Q: The target is a conserved plasmid protein from Treponema primitia: MGYEIRFLDSALEDVDSIIVYLSQFYPSTPQKFLDALERCTVNLKNNPVMYALYPDNPAFRRVVLSDYLVFYKVDEEKSLVEIYRILHGSRNLSQNIPEQGSQ

The starting binder is a nanobody, numbered sequentially along its chain: QVQLVESGGGLVQAGGSLRLSCAASGSISSINIMGWYRQAPGKQRELVATINSRGAAAYADSVKGRFTISRDNAKNTVYLQMNSLKPEDTAVYYCRHFDLGSTSLNSYWGQGTQVTVSS

Modelled complex:
Amino acid sequence: MGYEIRFLDSALEDVDSIIVYLSQFYPSTPQKFLDALERCTVNLKNNPVMYALYPDNPAFRRVVLSDYLVFYKVDEEKSLVEIYRILHGSRNLSQNIPEQGSQ
Amino acid sequence: QVQLVESGGGLVQAGGSLRLSCAASGSISSINIMGWYRQAPGKQRELVATINSRGAAAYADSVKGRFTISRDNAKNTVYLQMNSLKPEDTAVYYCRHFDLGSTSLNSYWGQGTQVTVSS
């Protein structure tokens, strides 16, 4: 069973903001983040349930990438991993995570 | 898919200047970061400069003040202006492009262009 990855618009905006922020430091900093995210997407294609459910909202699973958290859902019927948000671990996650999904 | 074509390398005397270009073509996403790496013989490839899609640039300490990265988003082309070149800048220079689309995150490398700085 092969899975595809989809970044929701919110996740794309998160990455863009992270790159802008990290670009204020060394040039390697945004590159290291993107390298880690790329590896994460490869892992998710191979094993979409590799990472634990997010206890506060189990509609999501959570990946830790250094200081950042990737929140995603698995749609088994469509063989699809949907990446919803990528947030710094220090942020108030209850305000930034989509409400627990109804469908 | 993204293809990268570097140009502008060559032989130059110390103190001289070169301008490298890296043209990206294909399916290019609005969220991307482009950069220049270099690799001297027997050494690890090192990051020289990066520029994000909004034009924010960062430099390795070894090239600050001498090199300037810029981009033309309409042409999907990144430039590296290299001034006050030194023999230790001799390397193959590679363009790298990270591309983030809704269904993929991929990185691409160019073939490389040789820069040789004679003493």

A: Every structure and binding outcome here is computed rather than measured.

Q: Binder S102, in CDR3, makes a backbone-to-backbone hydrogen bond with target F7. Briefly, what does S102->K do to predicted binding?

A: No real effect, so the parent, meaning the best design so far, stays. Lysine keeps that bond, forms a salt bridge with target D9 and touches L12, without a clear benefit.

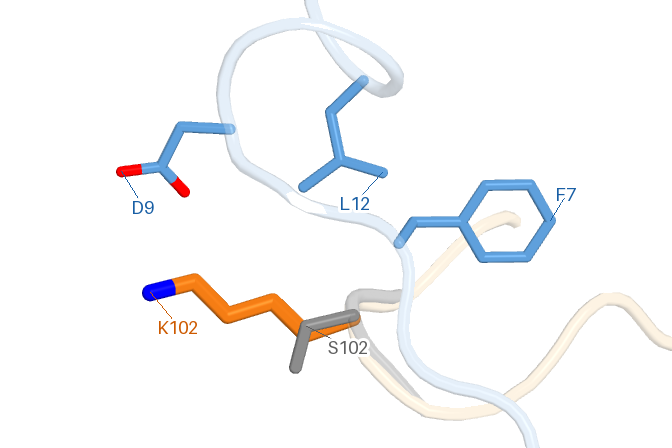
S102->K near target F7, D9 and L12, with the old side chain gray, the new one orange and target residues blue. Dashes in these pictures mark polar contacts in a single prediction; the text goes by what most predictions agree on, which may be fewer bonds.

Q: Binder I33, in CDR1, rests against target P30 and L34. Is I33->L predicted to be better, worse or the same?

A: Better, and it becomes the parent. Leucine touches the same residues, so the contacts don't explain the gain; its shape may simply fit better.

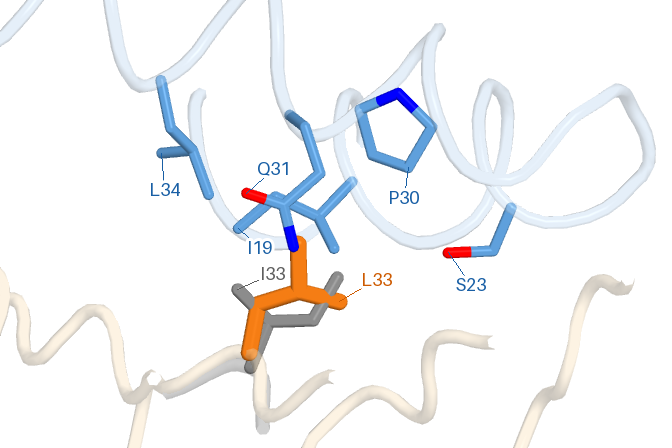
I33->L near target P30, Q31 and L34.

Q: Binder T50, in CDR2, lies against target P27. What's the verdict on T50->W?

A: Unfavourable, with weaker predicted binding. Tryptophan reaches target I19, S23 and P30 and hydrogen-bonds to the P27 backbone, but binder L33 loses P30 and binder N52 loses I19. The large ring probably displaces its neighbours.

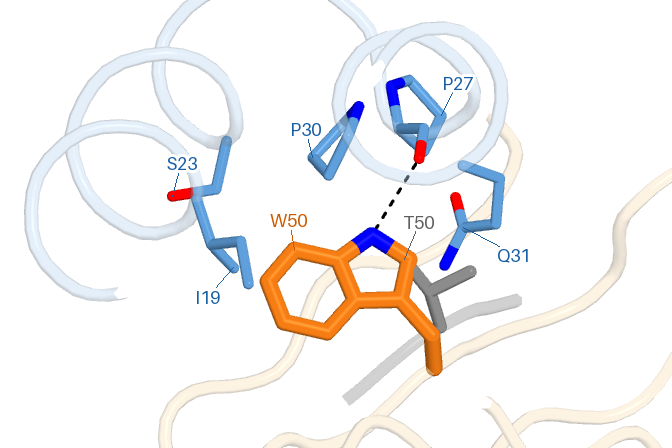
T50->W near target I19, S23, P27 and P30.

Q: Binder I31, in CDR1, contacts target L12 and D16, while binder S102 bonds to F7. Is I31->K/S102->M a poorer binder than the parent?

A: Yes, far poorer in the prediction. K31 keeps target L12 and pairs with E13, but M102 loses the backbone bond and only grazes I5, R6 and F7. Contacts elsewhere shift, with target P30, I19 and D35 each losing a partner. The blame can't be divided between the mutations.

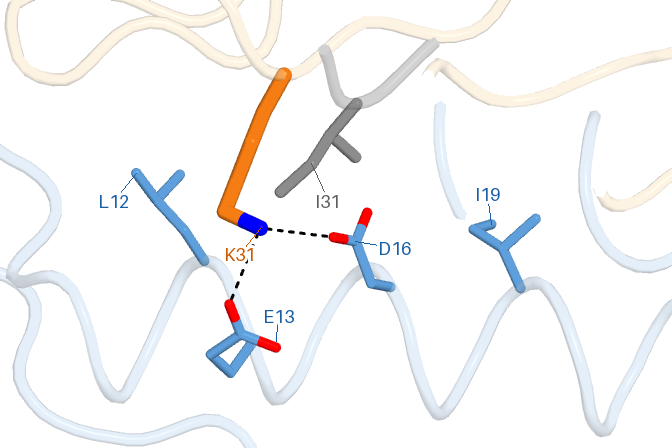
I31->K near target L12, E13 and D16.

Q: Binder T103, in CDR3, just brushes target I5. How does T103->W affect predicted binding?

A: It makes little difference, and the parent stays. Tryptophan lies against target R6 and L80, which suggests this edge tolerates bulk without rewarding it.

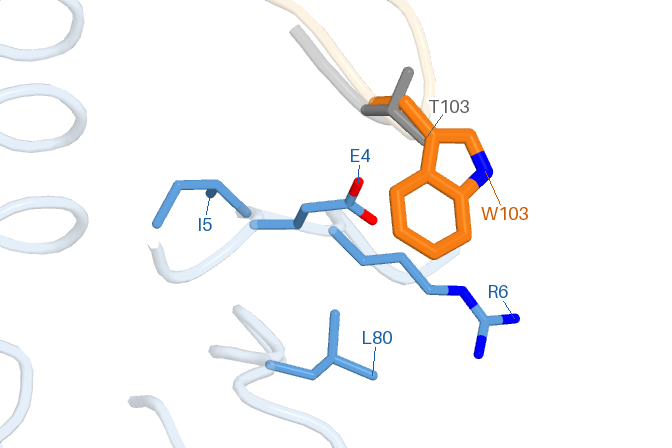
T103->W near target I5, R6 and L80.

Q: Binder L105, in CDR3, sits against target L34, L37 and E38. Does L105->Y come out better, worse or the same?

A: Worse, as modelled. Tyrosine keeps those contacts, adds target T41 and hydrogen-bonds to the L34 backbone. The contacts don't account for the loss, though a rigid ring may suit this helix face less than leucine.

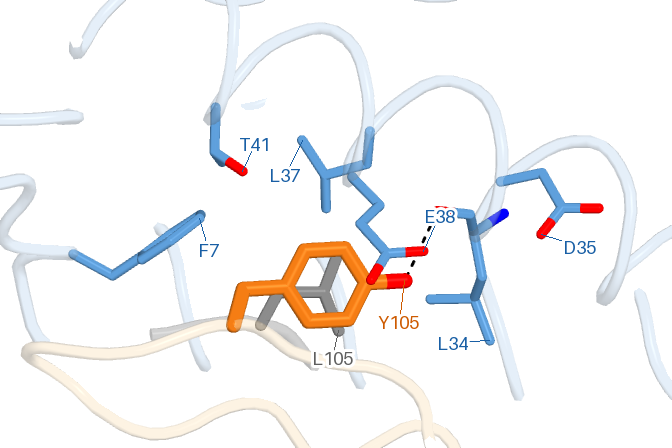
L105->Y near target L34, L37, E38 and T41.

Q: Back at binder I31, which touches target L12 and D16, what's the verdict on I31->L?

A: Unfavourable: predicted binding weakens. Leucine keeps target D16 but trades L12 for V15. Binder Y37 gains contact with Q31, while binder N52 loses I19. Shape seems to matter here, since hydrophobicity hardly changes.

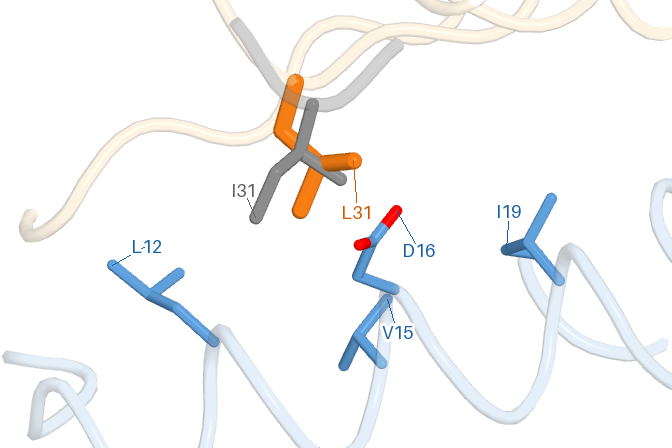
I31->L near target L12, V15 and D16.

Q: Binder S107, in CDR3, hydrogen-bonds to target E38 through both backbone and side chain. Is S107->G a poorer binder?

A: Yes, it is predicted to be much poorer, and the mutant can't be placed reliably on the target. Glycine removes the hydroxyl and may loosen the loop, but that explanation is tentative.

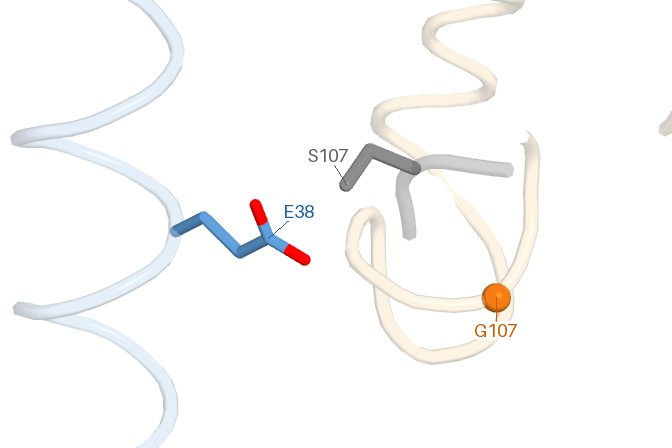
S107->G near target E38, with the mutant laid onto the parent's pose.

Q: In CDR3, binder R96 forms a salt bridge with target D35, and binder L105 touches L34, L37 and E38. What does R96->S/L105->F do to predicted binding?

A: It impairs it. S96 makes no lasting contact, and F105 trades target L34 for F7. Binder F98 loses Q31 and D35, and binder S107 loses its backbone bond to E38. The missing salt bridge, the new ring or both could be responsible.

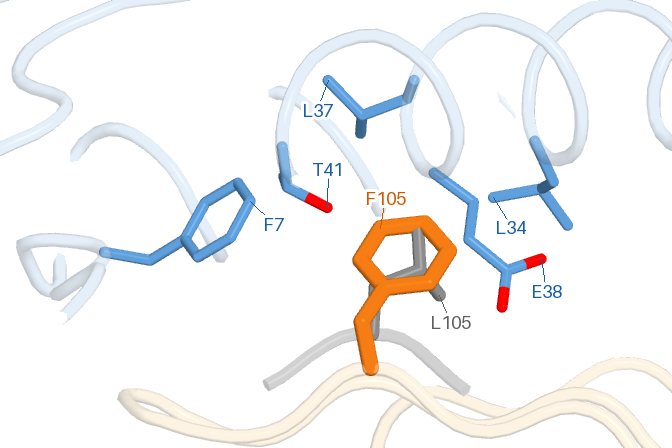
L105->F near target F7, L34, L37 and E38.

Q: Binder A56, in CDR2, grazes target S23, and binder S102 has its backbone bond to F7. Is A56->I/S102->R better, worse or the same?

A: Better in the prediction, and both mutations carry forward. I56 settles against target S23, which also gains a hydrogen bond from binder N52. R102 keeps the F7 bond and pairs with D9. Neither mutation is isolated, and lysine made the same salt bridge without benefit, so charge alone is an unlikely explanation.

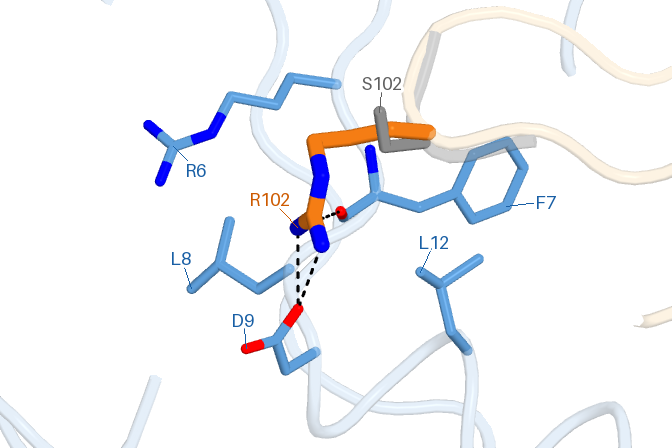
S102->R near target F7, D9 and L12.

Q: Binder S30, in CDR1, has no consistent target contact. What's the verdict on S30->P?

A: Neutral: predicted binding is about unchanged, and the parent stays. Proline also stays clear of the target, and the loop apparently accepts its rigidity.

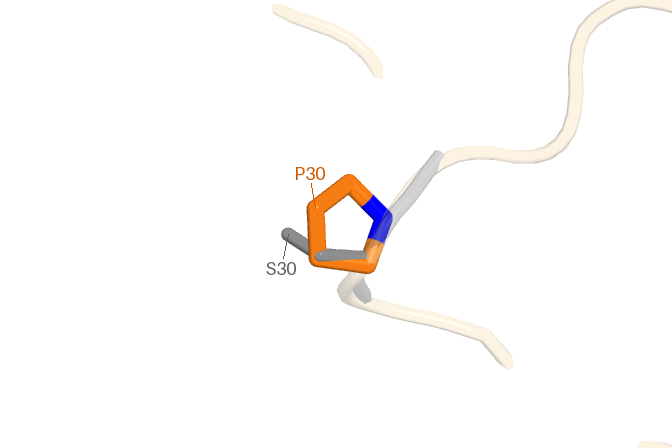
S30->P, with no target residue close enough to draw.

Q: Binder L33 touches target P30 and L34, while binder R102 bonds to F7 and D9. Is L33->I/R102->P a poorer binder?

A: Yes, far poorer as computed. I33 only skims target V15, D16 and I19, and P102 keeps the backbone bond but loses the salt bridge. Binder I31 loses D16, and binder N52 loses its S23 bond. Isoleucine already fared worse than leucine at 33, but proline's share is unknown.

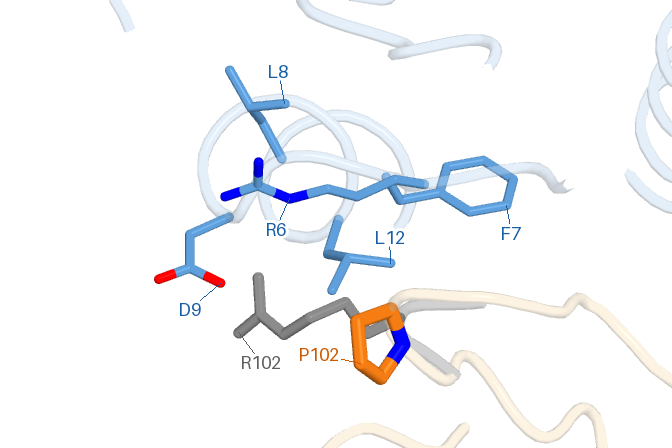
R102->P near target F7, D9 and L12.

Q: Binder S53, in CDR2, lightly touches target D16. What about S53->N and predicted binding?

A: No appreciable effect, so the parent stays. Asparagine hydrogen-bonds to target D16, perhaps merely replacing a bond to water.

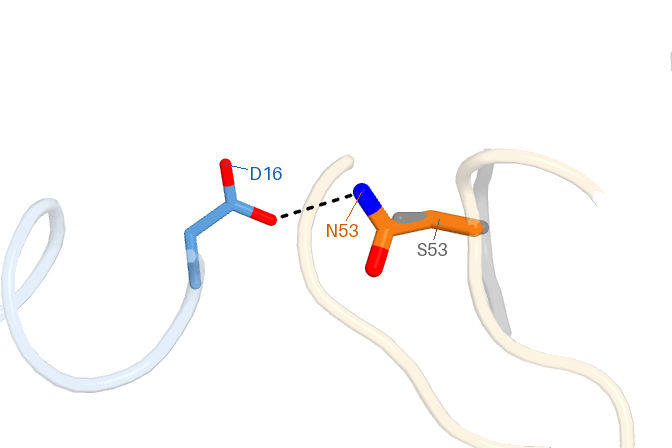
S53->N near target D16.

Q: Binder I31 still rests on target L12 and D16. Is I31->T predicted to be better, worse or the same?

A: Worse. Threonine holds no stable contact, and binder N52 loses target I19, although binder L33 gains Q31 and binder S53 bonds to D16. Threonine branches like isoleucine but is smaller and polar. Together with the leucine result, this suggests both shape and nonpolar bulk count.

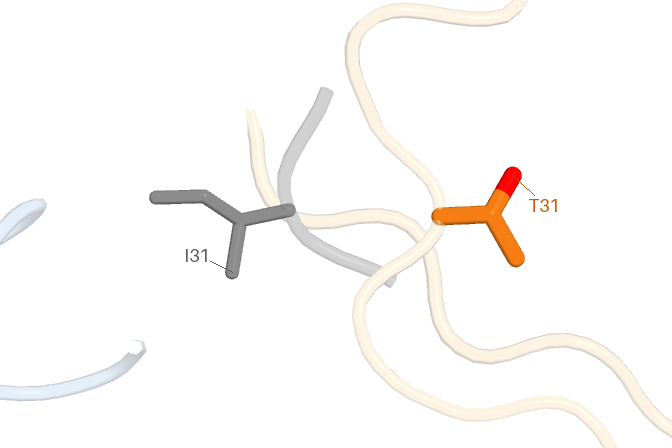
I31->T, with the parent laid onto the mutant's pose and no target residue close enough to draw.

Q: Binder G101, in CDR3, brushes target F7 and L12. What's the verdict on G101->P?

A: Unfavourable, with weaker binding expected. Proline grazes only target F7, while binder S53 gains a bond to D16. The ring may strain the backbone between binder L100 and R102, which both engage F7.

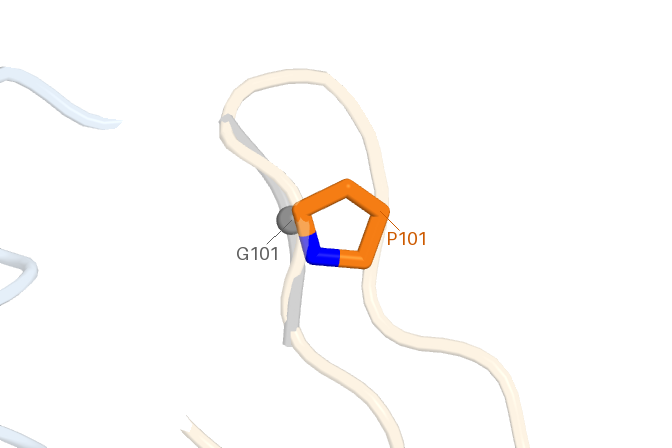
G101->P, with no target residue close enough to draw.

Q: At that same glycine, is G101->S a poorer binder than the parent?

A: No, it is predicted to bind better and becomes the parent. Serine brushes the same target residues, so contacts offer no explanation. It may steady the loop without imposing proline's geometry.

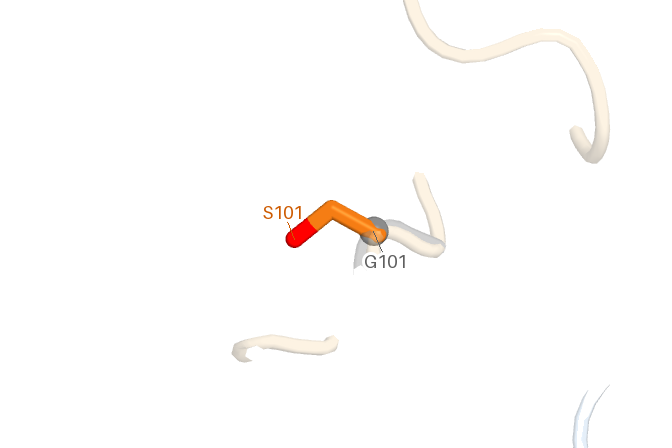
G101->S, with no target residue close enough to draw.

Q: Binder F98, in CDR3, lies against target Q31, L34 and D35. What does F98->T do to predicted binding?

A: It improves it, and the mutation is kept. Threonine retains target L34 and hydrogen-bonds to Q31. Binder L33 and R96 also gain contact with Q31, though binder L105 loses L34. A smaller, polar side chain probably suits the glutamine and lets neighbours close in.

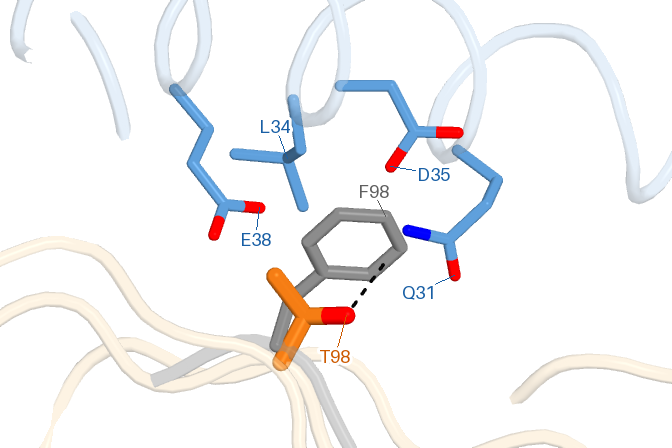
F98->T near target Q31, L34 and D35.

Q: Which design is best overall?

A: The one carrying I33->L/A56->I/F98->T/G101->S/S102->R. It has a confidently modelled interface and is predicted to bind far better than the start.

Its sequence is: QVQLVESGGGLVQAGGSLRLSCAASGSISSINLMGWYRQAPGKQRELVATINSRGIAAYADSVKGRFTISRDNAKNTVYLQMNSLKPEDTAVYYCRHTDLSRTSLNSYWGQGTQVTVSS

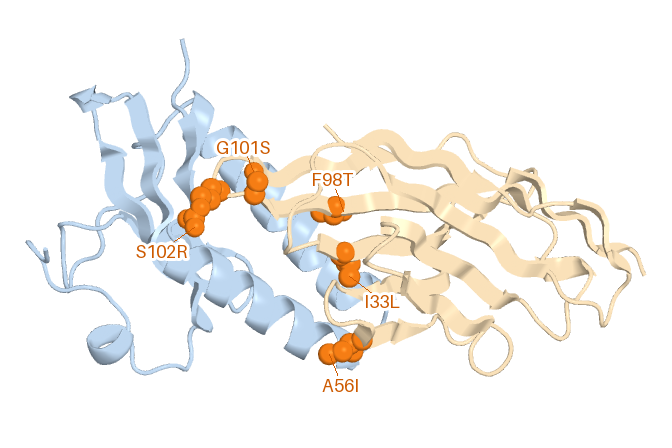
The final complex, with the target pale blue, the binder pale orange and side chains that differ from the start as orange spheres.

Q: What does this target want from a binder?

A: The predictions favor well-fitted aliphatic side chains along its helices: binder I31 on target L12 and D16, binder L33 on P30, Q31 and L34, and binder L105 on L37 and E38. Binder L100, never varied, covers target F7, L12 and V15.

Around these, the favored design pairs binder R54, R96 and R102 with target D16, D35 and D9, though no arginine's contribution is isolated. It keeps the backbone bond from binder 102 to target F7 and sets binder I56 against S23. Small hydroxyl side chains do well at binder 98, facing target Q31, and at 101.

The predictions argue against tryptophan at binder 50, aromatic rings at 105, leucine or threonine at 31, proline at 101 and glycine at 107. Extra contacts alone, as at 53 and 103, bring no predicted gain.